A protein surface crowded with carboxylates poses an awkward problem: its charged groups are comfortable in water, and a binder must repay them for any water it displaces. This site on the transcriptional regulator MraZ from Anaerococcus mixed such acids with lysines, neutral polar residues and a little leucine.

The target sequence was: MFLGEFTHKLDSKNRIMIPSEFRNDLGEEFYITKGPENSLVIYTKDEFERQSLRLDELVNENKKNRAIKRLFFSSTIKTSFDKQGRVLLNKNLRDYAHIESEAMIIGNNLTIEIWDLDLWQEYINEVEVNLSDIMDD

The starting binder, a 114-residue nanobody, was: QVQLVESGGGLVQVGGSLRLSCVVSGSDFSESTIGWYRQAPGKRREMVADINSSDRIIYAGSVKGRFTISRDNAKKTSYLQMNNVKPEDTGVYYCRLSNGDRYWGQGTQVTVSS

Backbone model:
Amino acid sequence: MFLGEFTHKLDSKNRIMIPSEFRNDLGEEFYITKGPENSLVIYTKDEFERQSLRLDELVNENKKNRAIKRLFFSSTIKTSFDKQGRVLLNKNLRDYAHIESEAMIIGNNLTIEIWDLDLWQEYINEVEVNLSDIMDD
Amino acid sequence: QVQLVESGGGLVQVGGSLRLSCVVSGSDFSESTIGWYRQAPGKRREMVADINSSDRIIYAGSVKGRFTISRDNAKKTSYLQMNNVKPEDTGVYYCRLSNGDRYWGQGTQVTVSS
């Protein structure tokens, strides 16, 4: 279970610290890929395997399904922490997410997300303004 | 010393067009992300458009399809083409340069009149 918000900065080698609160549950090997709203998603090994099986069940004859599978698998990196708890974000992922310096790292229960700090602030401000409407039924 | 100077603001009628410019000095412009933000009186500053060093663009939903951001690395200039403007587009428009640090211009006023 991944919970909370943490701000970290890319170092000069484009590595980002993963919050110590997340490291034990994340494990030694994990996967990073492109997420919605120009975010990045970190999967544990088990959660990545579940997502991979779900995507493999999509019908290949469908153009939309082929695009989803291609984007997901082609943009995924398999990686691990260094000794200081940092992970390298490659250029493809940084360009997609517009991450140049400060990032917001959030828990989303089964996954971790990495956002550009400014884009996260714009996103969450928009959500909070509409929160009453979202929660009303 | 990084400096950003916005220009091209002014009065524009609803449905009209306006082009804003941001000239940057004292920075490695080609390696930076350029953003345009706006602030209406009594409201917080909000992102309008953003273009990174790889020319990937993000627009706010409220301007998508109406505004176009671009950059010219040789001139160290970003442009915001505003088409089909609406009263809610009124505000002070700021250019932002981001390269690890954040730098802001002085702003240029855009006023949309009916």
């Amino acid at each position: 279970m991944f919970l909370g918000e943490f701000t970290h900065k890319l170092d000069s080698k484009n590595r980002i610290m993963i919050p110590s609160e997340f490291r034990n549950d994340l494990g030694e090997e994990f996967y990073i890929t492109k997420g919605p709203e120009n975010s990045l998603v970190i999967y544990t090994k088990d959660e990545f395997e579940r997502q991979s099986l779900r995507l493999d069940e999509l019908v290949n004859e469908n153009k939309k399904n082929r695009a989803i599978k291609r984007l997901f698998f082609s943009s995924t990196i398999k990686t691990s922490f260094d000794k200081q708890g940092r992970v390298l974000l490659n250029k493809n992922l940084r360009d997609y997410a517009h991450i140049e310096s400060e990032a917001m790292i959030i828990g989303n229960n089964l996954t971790i997300e990495i956002w550009d700090l400014d884009l996260w602030q714009e996103y969450i401000n928009e959500v909070e303004v509409n929160l009453s409407d979202i929660m009303d039924d | 010393q990084v400096q950003l100077v916005e220009s091209g603001g002014g009065l524009v009628q609803v449905g009209g067009s306006l082009r804003l410019s941001c000239v940057v000095s004292g920075s490695d412009f080609s390696e930076s992300t350029i953003g345009w933000y706006r602030q209406a009186p009594g409201k917080r500053r909000e992102m309008v458009a953003d273009i990174n060093s790889s020319d990937r663009i993000i627009y706010a939903g409220s301007v998508k399809g109406r505004f176009t951001i671009s950059r010219d690395n040789a001139k160290k200039t970003s442009y915001l083409q505003m088409n089909n403007v609406k009263p809610e587009d009124t505000g002070v428009y700021y250019c932002r340069l981001s390269n690890g640090d954040r730098y802001w211009g002085q702003g240029t006023q855009v006023t949309v009149s009916s």

All structures and outcomes here came from a structural model, so they are plausible predictions that no measurement has verified. Numbering runs sequentially along each chain, not by an antibody scheme. Each mutant was made from the incumbent, the best binder up to that point.

The first mutant combined Ser98Ala and Gly100Lys in CDR3, where the old residues only grazed target Glu100 and Ser101, respectively. Predicted engagement of the target intensified, and this became the incumbent. Ala98 remained marginal, while Lys100 made backbone hydrogen bonds to target Lys9 and Ser101. These may have anchored the loop, although neither edit was tested alone.

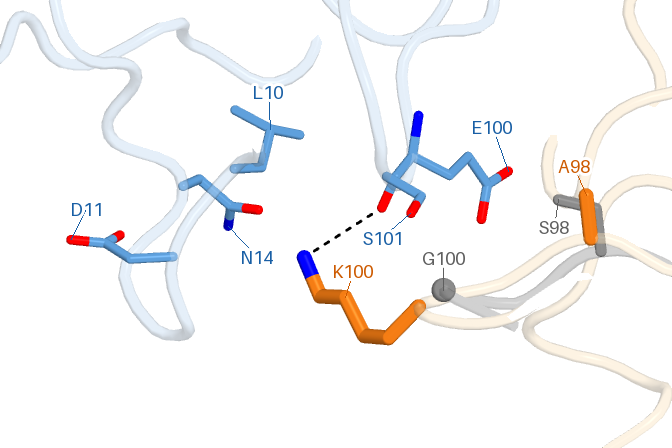
Gly100Lys and Ser98Ala beside target Asp11, Asn14, Glu100 and Ser101, with old side chains gray, new ones orange and target residues blue. Here and below, any dashes link polar atoms that lie close in one sampled model; the discussion ignores those that don't recur across predictions.

Thr33Val altered a CDR1 residue that hydrogen-bonded to target Glu100. Modelled binding was better than the incumbent's, and the edit was kept. Valine, which has a methyl in place of threonine's hydroxyl, rested against target His98 and Glu100. Elsewhere, binder Ser53 gained a hydrogen bond to target Lys91, and binder Arg96 a salt bridge to target Asp116. Nonpolar packing apparently suited this spot despite its polar surroundings.

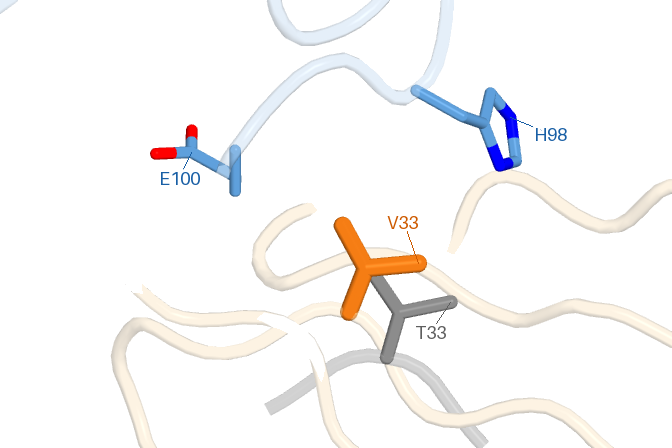
Thr33Val beside target His98 and Glu100.

The next mutant paired Arg56Gln in CDR2 with Asp101Glu in CDR3. The arginine lay against target Asp95 but near the positive target Lys34, and the aspartate formed a salt bridge with target Lys9. Introducing the pair was predicted to raise binding, and both were carried forward. Gln56 made a backbone hydrogen bond to target His98, and Glu101 preserved the bridge. Relief of charge repulsion was a plausible contributor, though the edits were not separated.

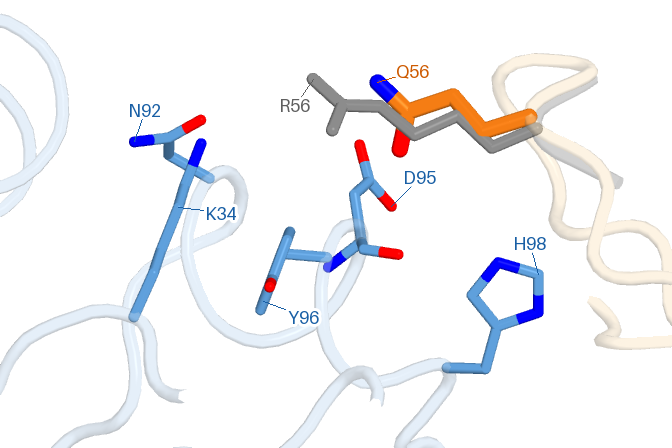
Arg56Gln among target Lys34, Asp95, Tyr96 and His98.

Glu31Asp in CDR1 came with Lys100Leu. The glutamate merely brushed target Glu100. The lysine by now touched target Asp11 and Ser12, hydrogen-bonded to Asn14 and formed a salt bridge with Glu100. This mutant was expected to bind more weakly than the incumbent and was dropped. Asp31 stayed peripheral. Leu100 retained backbone hydrogen bonds to target Glu100 and Ser101 but lost the polar side-chain contacts, suggesting that the lysine's charged tip mattered.

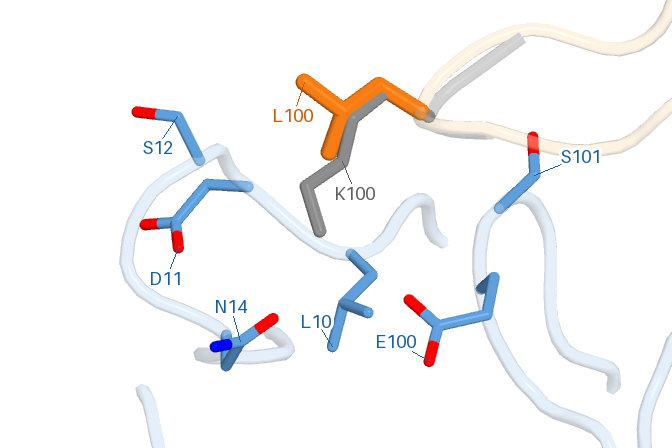
Lys100Leu near target Asp11, Ser12, Asn14, Glu100 and Ser101.

Arg96Met replaced the CDR3 arginine that bridged target Asp116 and Asp118. The computed effect was weaker binding, so the incumbent stood. Methionine scarcely reached Asp118, the pose shifted, and binder Met47 left target Leu119. A long but neutral side chain apparently could not substitute for a cation facing these carboxylates.

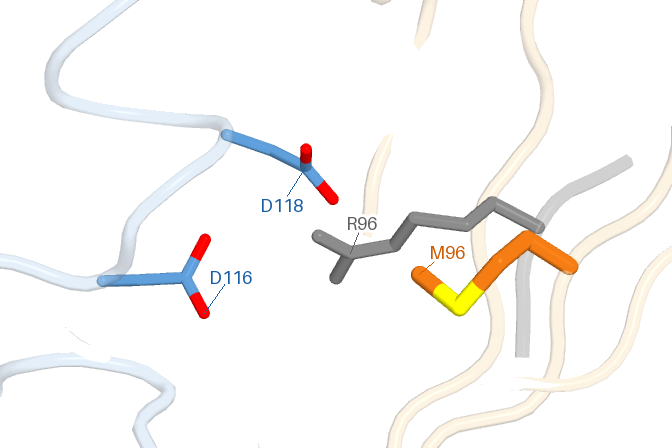
Arg96Met opposite target Asp116 and Asp118.

Ile34Val, Arg96Lys and Arg102Thr arrived together. Ile34 in CDR1 had no stable target contact, Arg96 paired with target Asp116 and Asp118, and Arg102 in CDR3 paired with target Glu102 and Asp118. Predicted engagement intensified, making this the incumbent. Val34 stayed off the target, Lys96 maintained the salt bridges, and Thr102 hydrogen-bonded to target Ser101 and Glu102. Binder Asp50 also settled against target His98. Smaller side chains may have fitted more comfortably, so giving up salt bridges need not be costly overall.

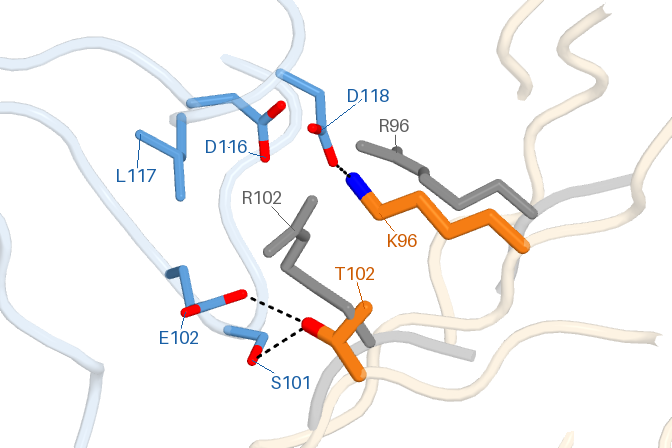
Arg102Thr and Arg96Lys with target Ser101, Glu102, Asp116 and Asp118.

Ile51Tyr enlarged a CDR2 residue that hardly met target His98. Modelled binding was worse than the incumbent's, and isoleucine stayed. Tyrosine made no closer contact. Binder Trp104 gained packing against target Asp118, but binder Asp50 lost its contact with target His98, so the ring may have disturbed its neighbors.

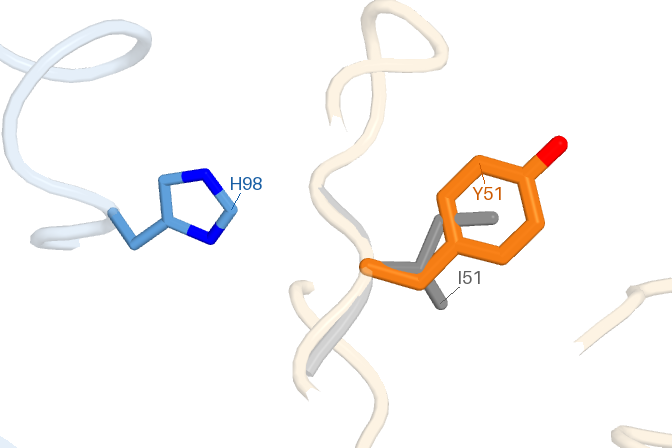
Ile51Tyr near target His98.

Glu31Lys reversed a charge at the fringe of target Lys91 and Glu100. Introducing it was predicted to lower binding, and it was discarded. Lys31 only skimmed target Glu100. Repulsion from target Lys91 was conceivable, but such faint contacts did not explain the result.

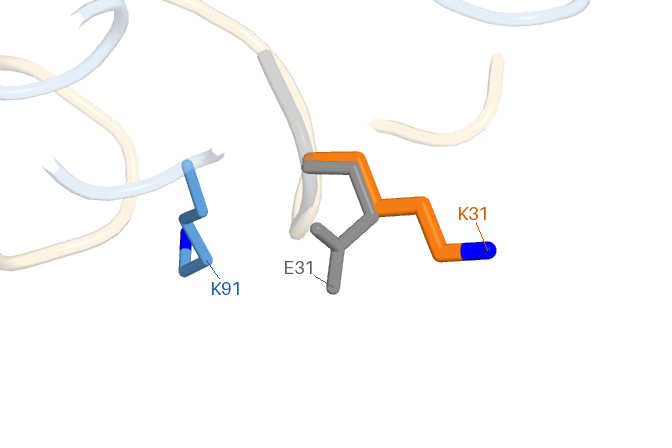
Glu31Lys near target Lys91.

Val33Ala and Lys96Asn changed the valine lying on target His98 and Glu100 and the lysine bridging target Asp116 and Asp118. The mutant was expected to bind far more weakly than the incumbent and was set aside. Ala33 reached only Glu100, Asn96 held no lasting contact, and the binder's framework lost packing against target Leu119 and Asn125, despite new contacts elsewhere. Lost bulk and lost charge could each have contributed.

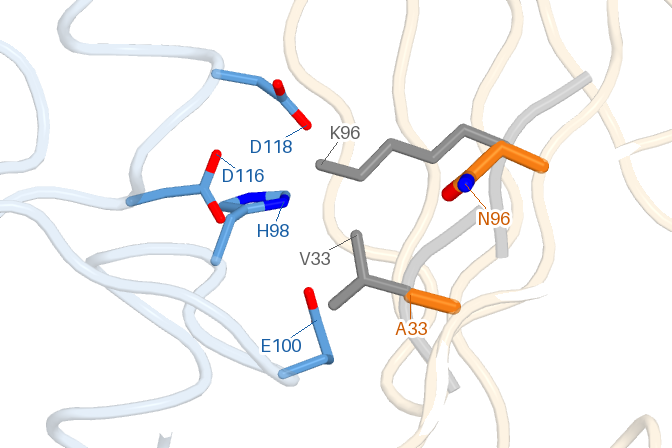
Val33Ala and Lys96Asn with target His98, Glu100, Asp116 and Asp118.

Lys96Arg restored the original residue where lysine paired with target Asp116 and Asp118. The predicted effect was weaker binding, so lysine remained. Arginine made the same salt bridges, but binder Asp50 no longer rested on target His98. This reversion isolated a preference for lysine in this background, perhaps because the broader guanidinium group altered nearby packing.

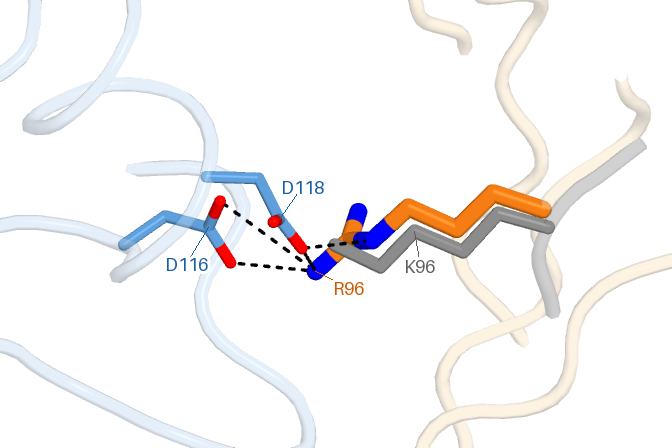
Lys96Arg opposite target Asp116 and Asp118.

Asp50Tyr and Ile51Thr changed adjacent CDR2 residues, the first pressed against target His98 and the second just within its reach. Predicted engagement waned sharply, and the incumbent stayed. The model could not place this mutant reliably, leaving no new contacts to interpret. Tyrosine may have been too bulky, although the threonine could also have unsettled the loop.

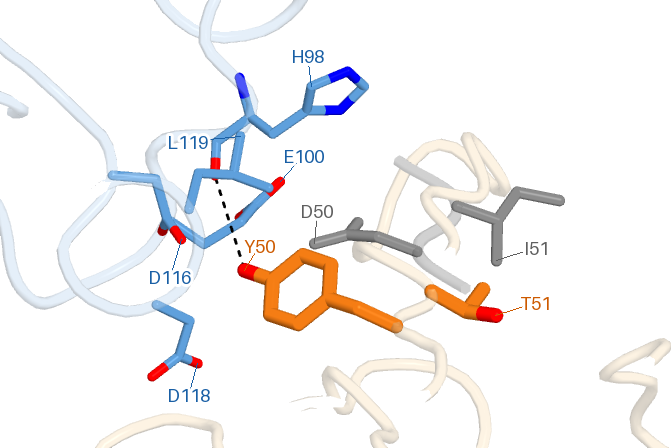
Asp50Tyr and Ile51Thr with target His98, Glu100, Asp118 and Leu119.

Ile57Thr put a smaller, polar residue at a CDR2 position that only grazed target His98. Modelled binding was far worse than the incumbent's, and the edit was rejected. The binder adopted a different pose, with a backbone hydrogen bond from Thr57 to target His8. The old contact could not account for this; isoleucine may instead have supported the loop's shape.

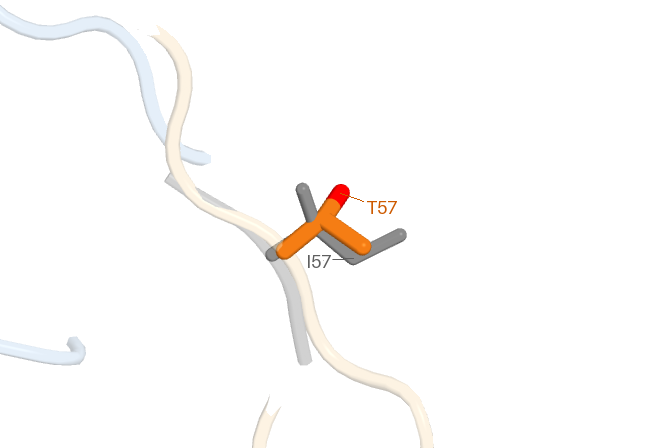
Ile57Thr with the old binder laid onto the new pose and no target residue close enough to draw.

Asn52Ser and Ser54Asp altered the CDR2 residues facing target Asp95. Asn52 hydrogen-bonded to its backbone and leaned on target His98, while Ser54 also hydrogen-bonded to Asp95. Introducing the pair was predicted to lower binding greatly, and neither was kept. In a different pose, Ser52 touched target Met17 and Gln84, and Asp54 paired with target Arg15 and Arg86. An acid facing Asp95 probably disfavored the original arrangement, though losing the asparagine may have mattered too.

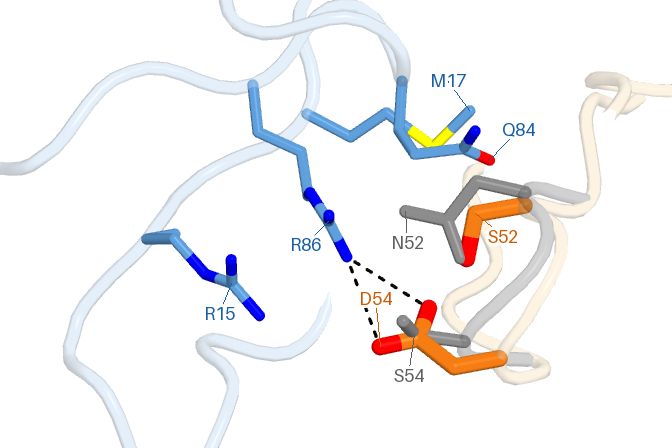
Asn52Ser and Ser54Asp near target Arg15, Met17, Gln84 and Arg86, with the old binder laid onto the new pose.

Asp50Gln and Ser54Gly replaced the aspartate against target His98 and the serine bonded to target Asp95. This mutant was expected to bind much more weakly, leaving the incumbent in place. Gln50 hydrogen-bonded to target His98 and touched Leu119, but Gly54 had no persistent contact, and binder Lys96 lost its bridge to target Asp116. The gains seemingly did not repay those losses.

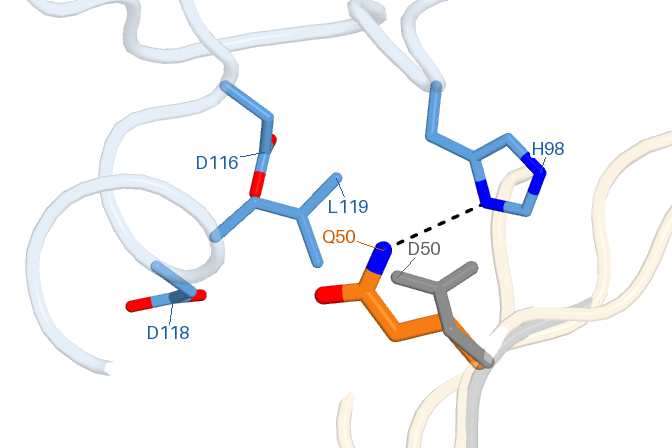
Asp50Gln among target His98, Asp116, Asp118 and Leu119.

Asn52Lys changed only the asparagine that met the backbone of target Asp95 and lay against His98. The computed effect was far weaker binding, so asparagine was retained. No dependable pose emerged. Even on an acidic surface, a long cation presumably could not replace a compact amide fitted to the backbone.

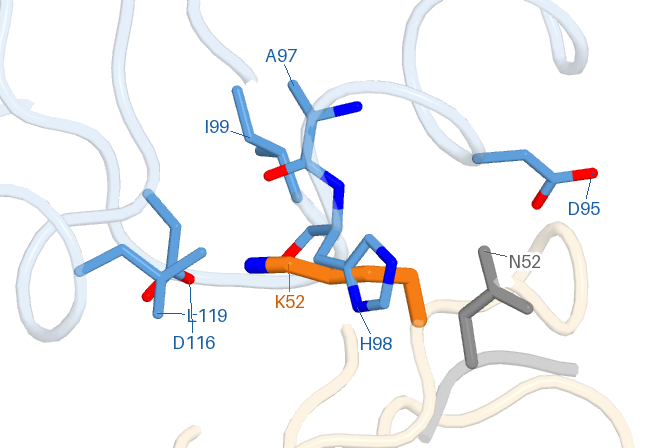
Asn52Lys laid onto the earlier design's pose, near target Asp95, His98, Asp116 and Leu119.

Glu31Lys and Lys96Asn together changed the glutamate bordering target Lys91 and Glu100 and the lysine bridging target Asp116 and Asp118. Predicted engagement waned steeply, and the incumbent held. The mutant's placement was uncertain, but the result fitted the earlier cost of Glu31Lys alone and of mutants lacking a cation at binder position 96.

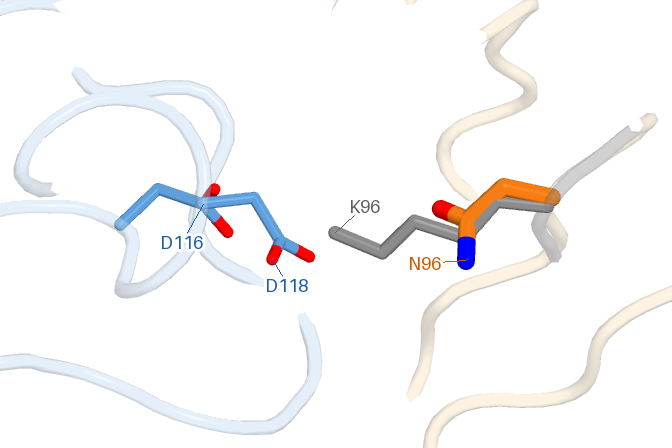
Lys96Asn laid onto the earlier design's pose, opposite target Asp116 and Asp118.

The best design carried Thr33Val, Ile34Val, Arg56Gln, Arg96Lys, Ser98Ala, Gly100Lys, Asp101Glu and Arg102Thr, and had a confidently modelled interface. It was predicted to bind far better than the starting nanobody.

Its sequence was: QVQLVESGGGLVQVGGSLRLSCVVSGSDFSESVVGWYRQAPGKRREMVADINSSDQIIYAGSVKGRFTISRDNAKKTSYLQMNNVKPEDTGVYYCKLANKETYWGQGTQVTVSS

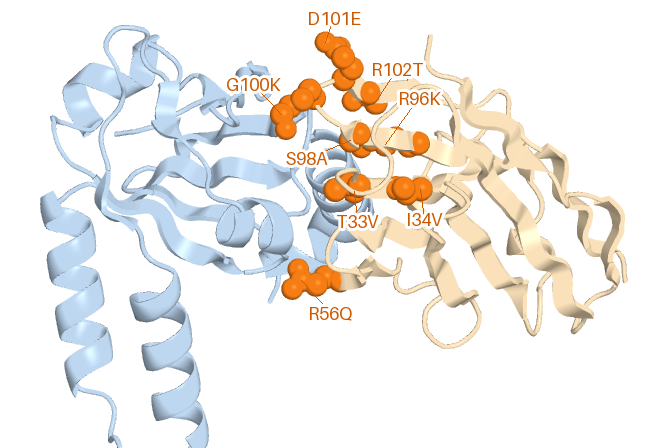
The whole final complex, with the target pale blue, the binder pale orange and side chains that differ from the start as orange spheres.

Overall, the predictions favored precisely placed charges in the binder's CDR3: lysine at 96 facing target Asp116 and Asp118, lysine at 100 reaching target Asn14 and Glu100, and an acid at 101 for target Lys9. Neutral Thr102 sufficed beside target Ser101 and Glu102. Around target His98, they favored snug packing by binder Val33, Asp50, Asn52 and Ile58. Small polar residues at binder positions 52 to 54 supplied hydrogen bonds to target Lys91 and Asp95, while framework Tyr37, Arg44 and Met47 covered the target's helical stretch from Asp118 to Asn125.

The predictions argued against a neutral residue at binder position 96, lysine at 31 or 52, tyrosine at 51 and threonine at 57. More tentatively, since the edits came in pairs, they disfavored enlarging binder Asp50, replacing Ser54 or Lys100, and leaving arginine at 56 near target Lys34. Positive charge appeared to help only where its size and position matched the acids opposite.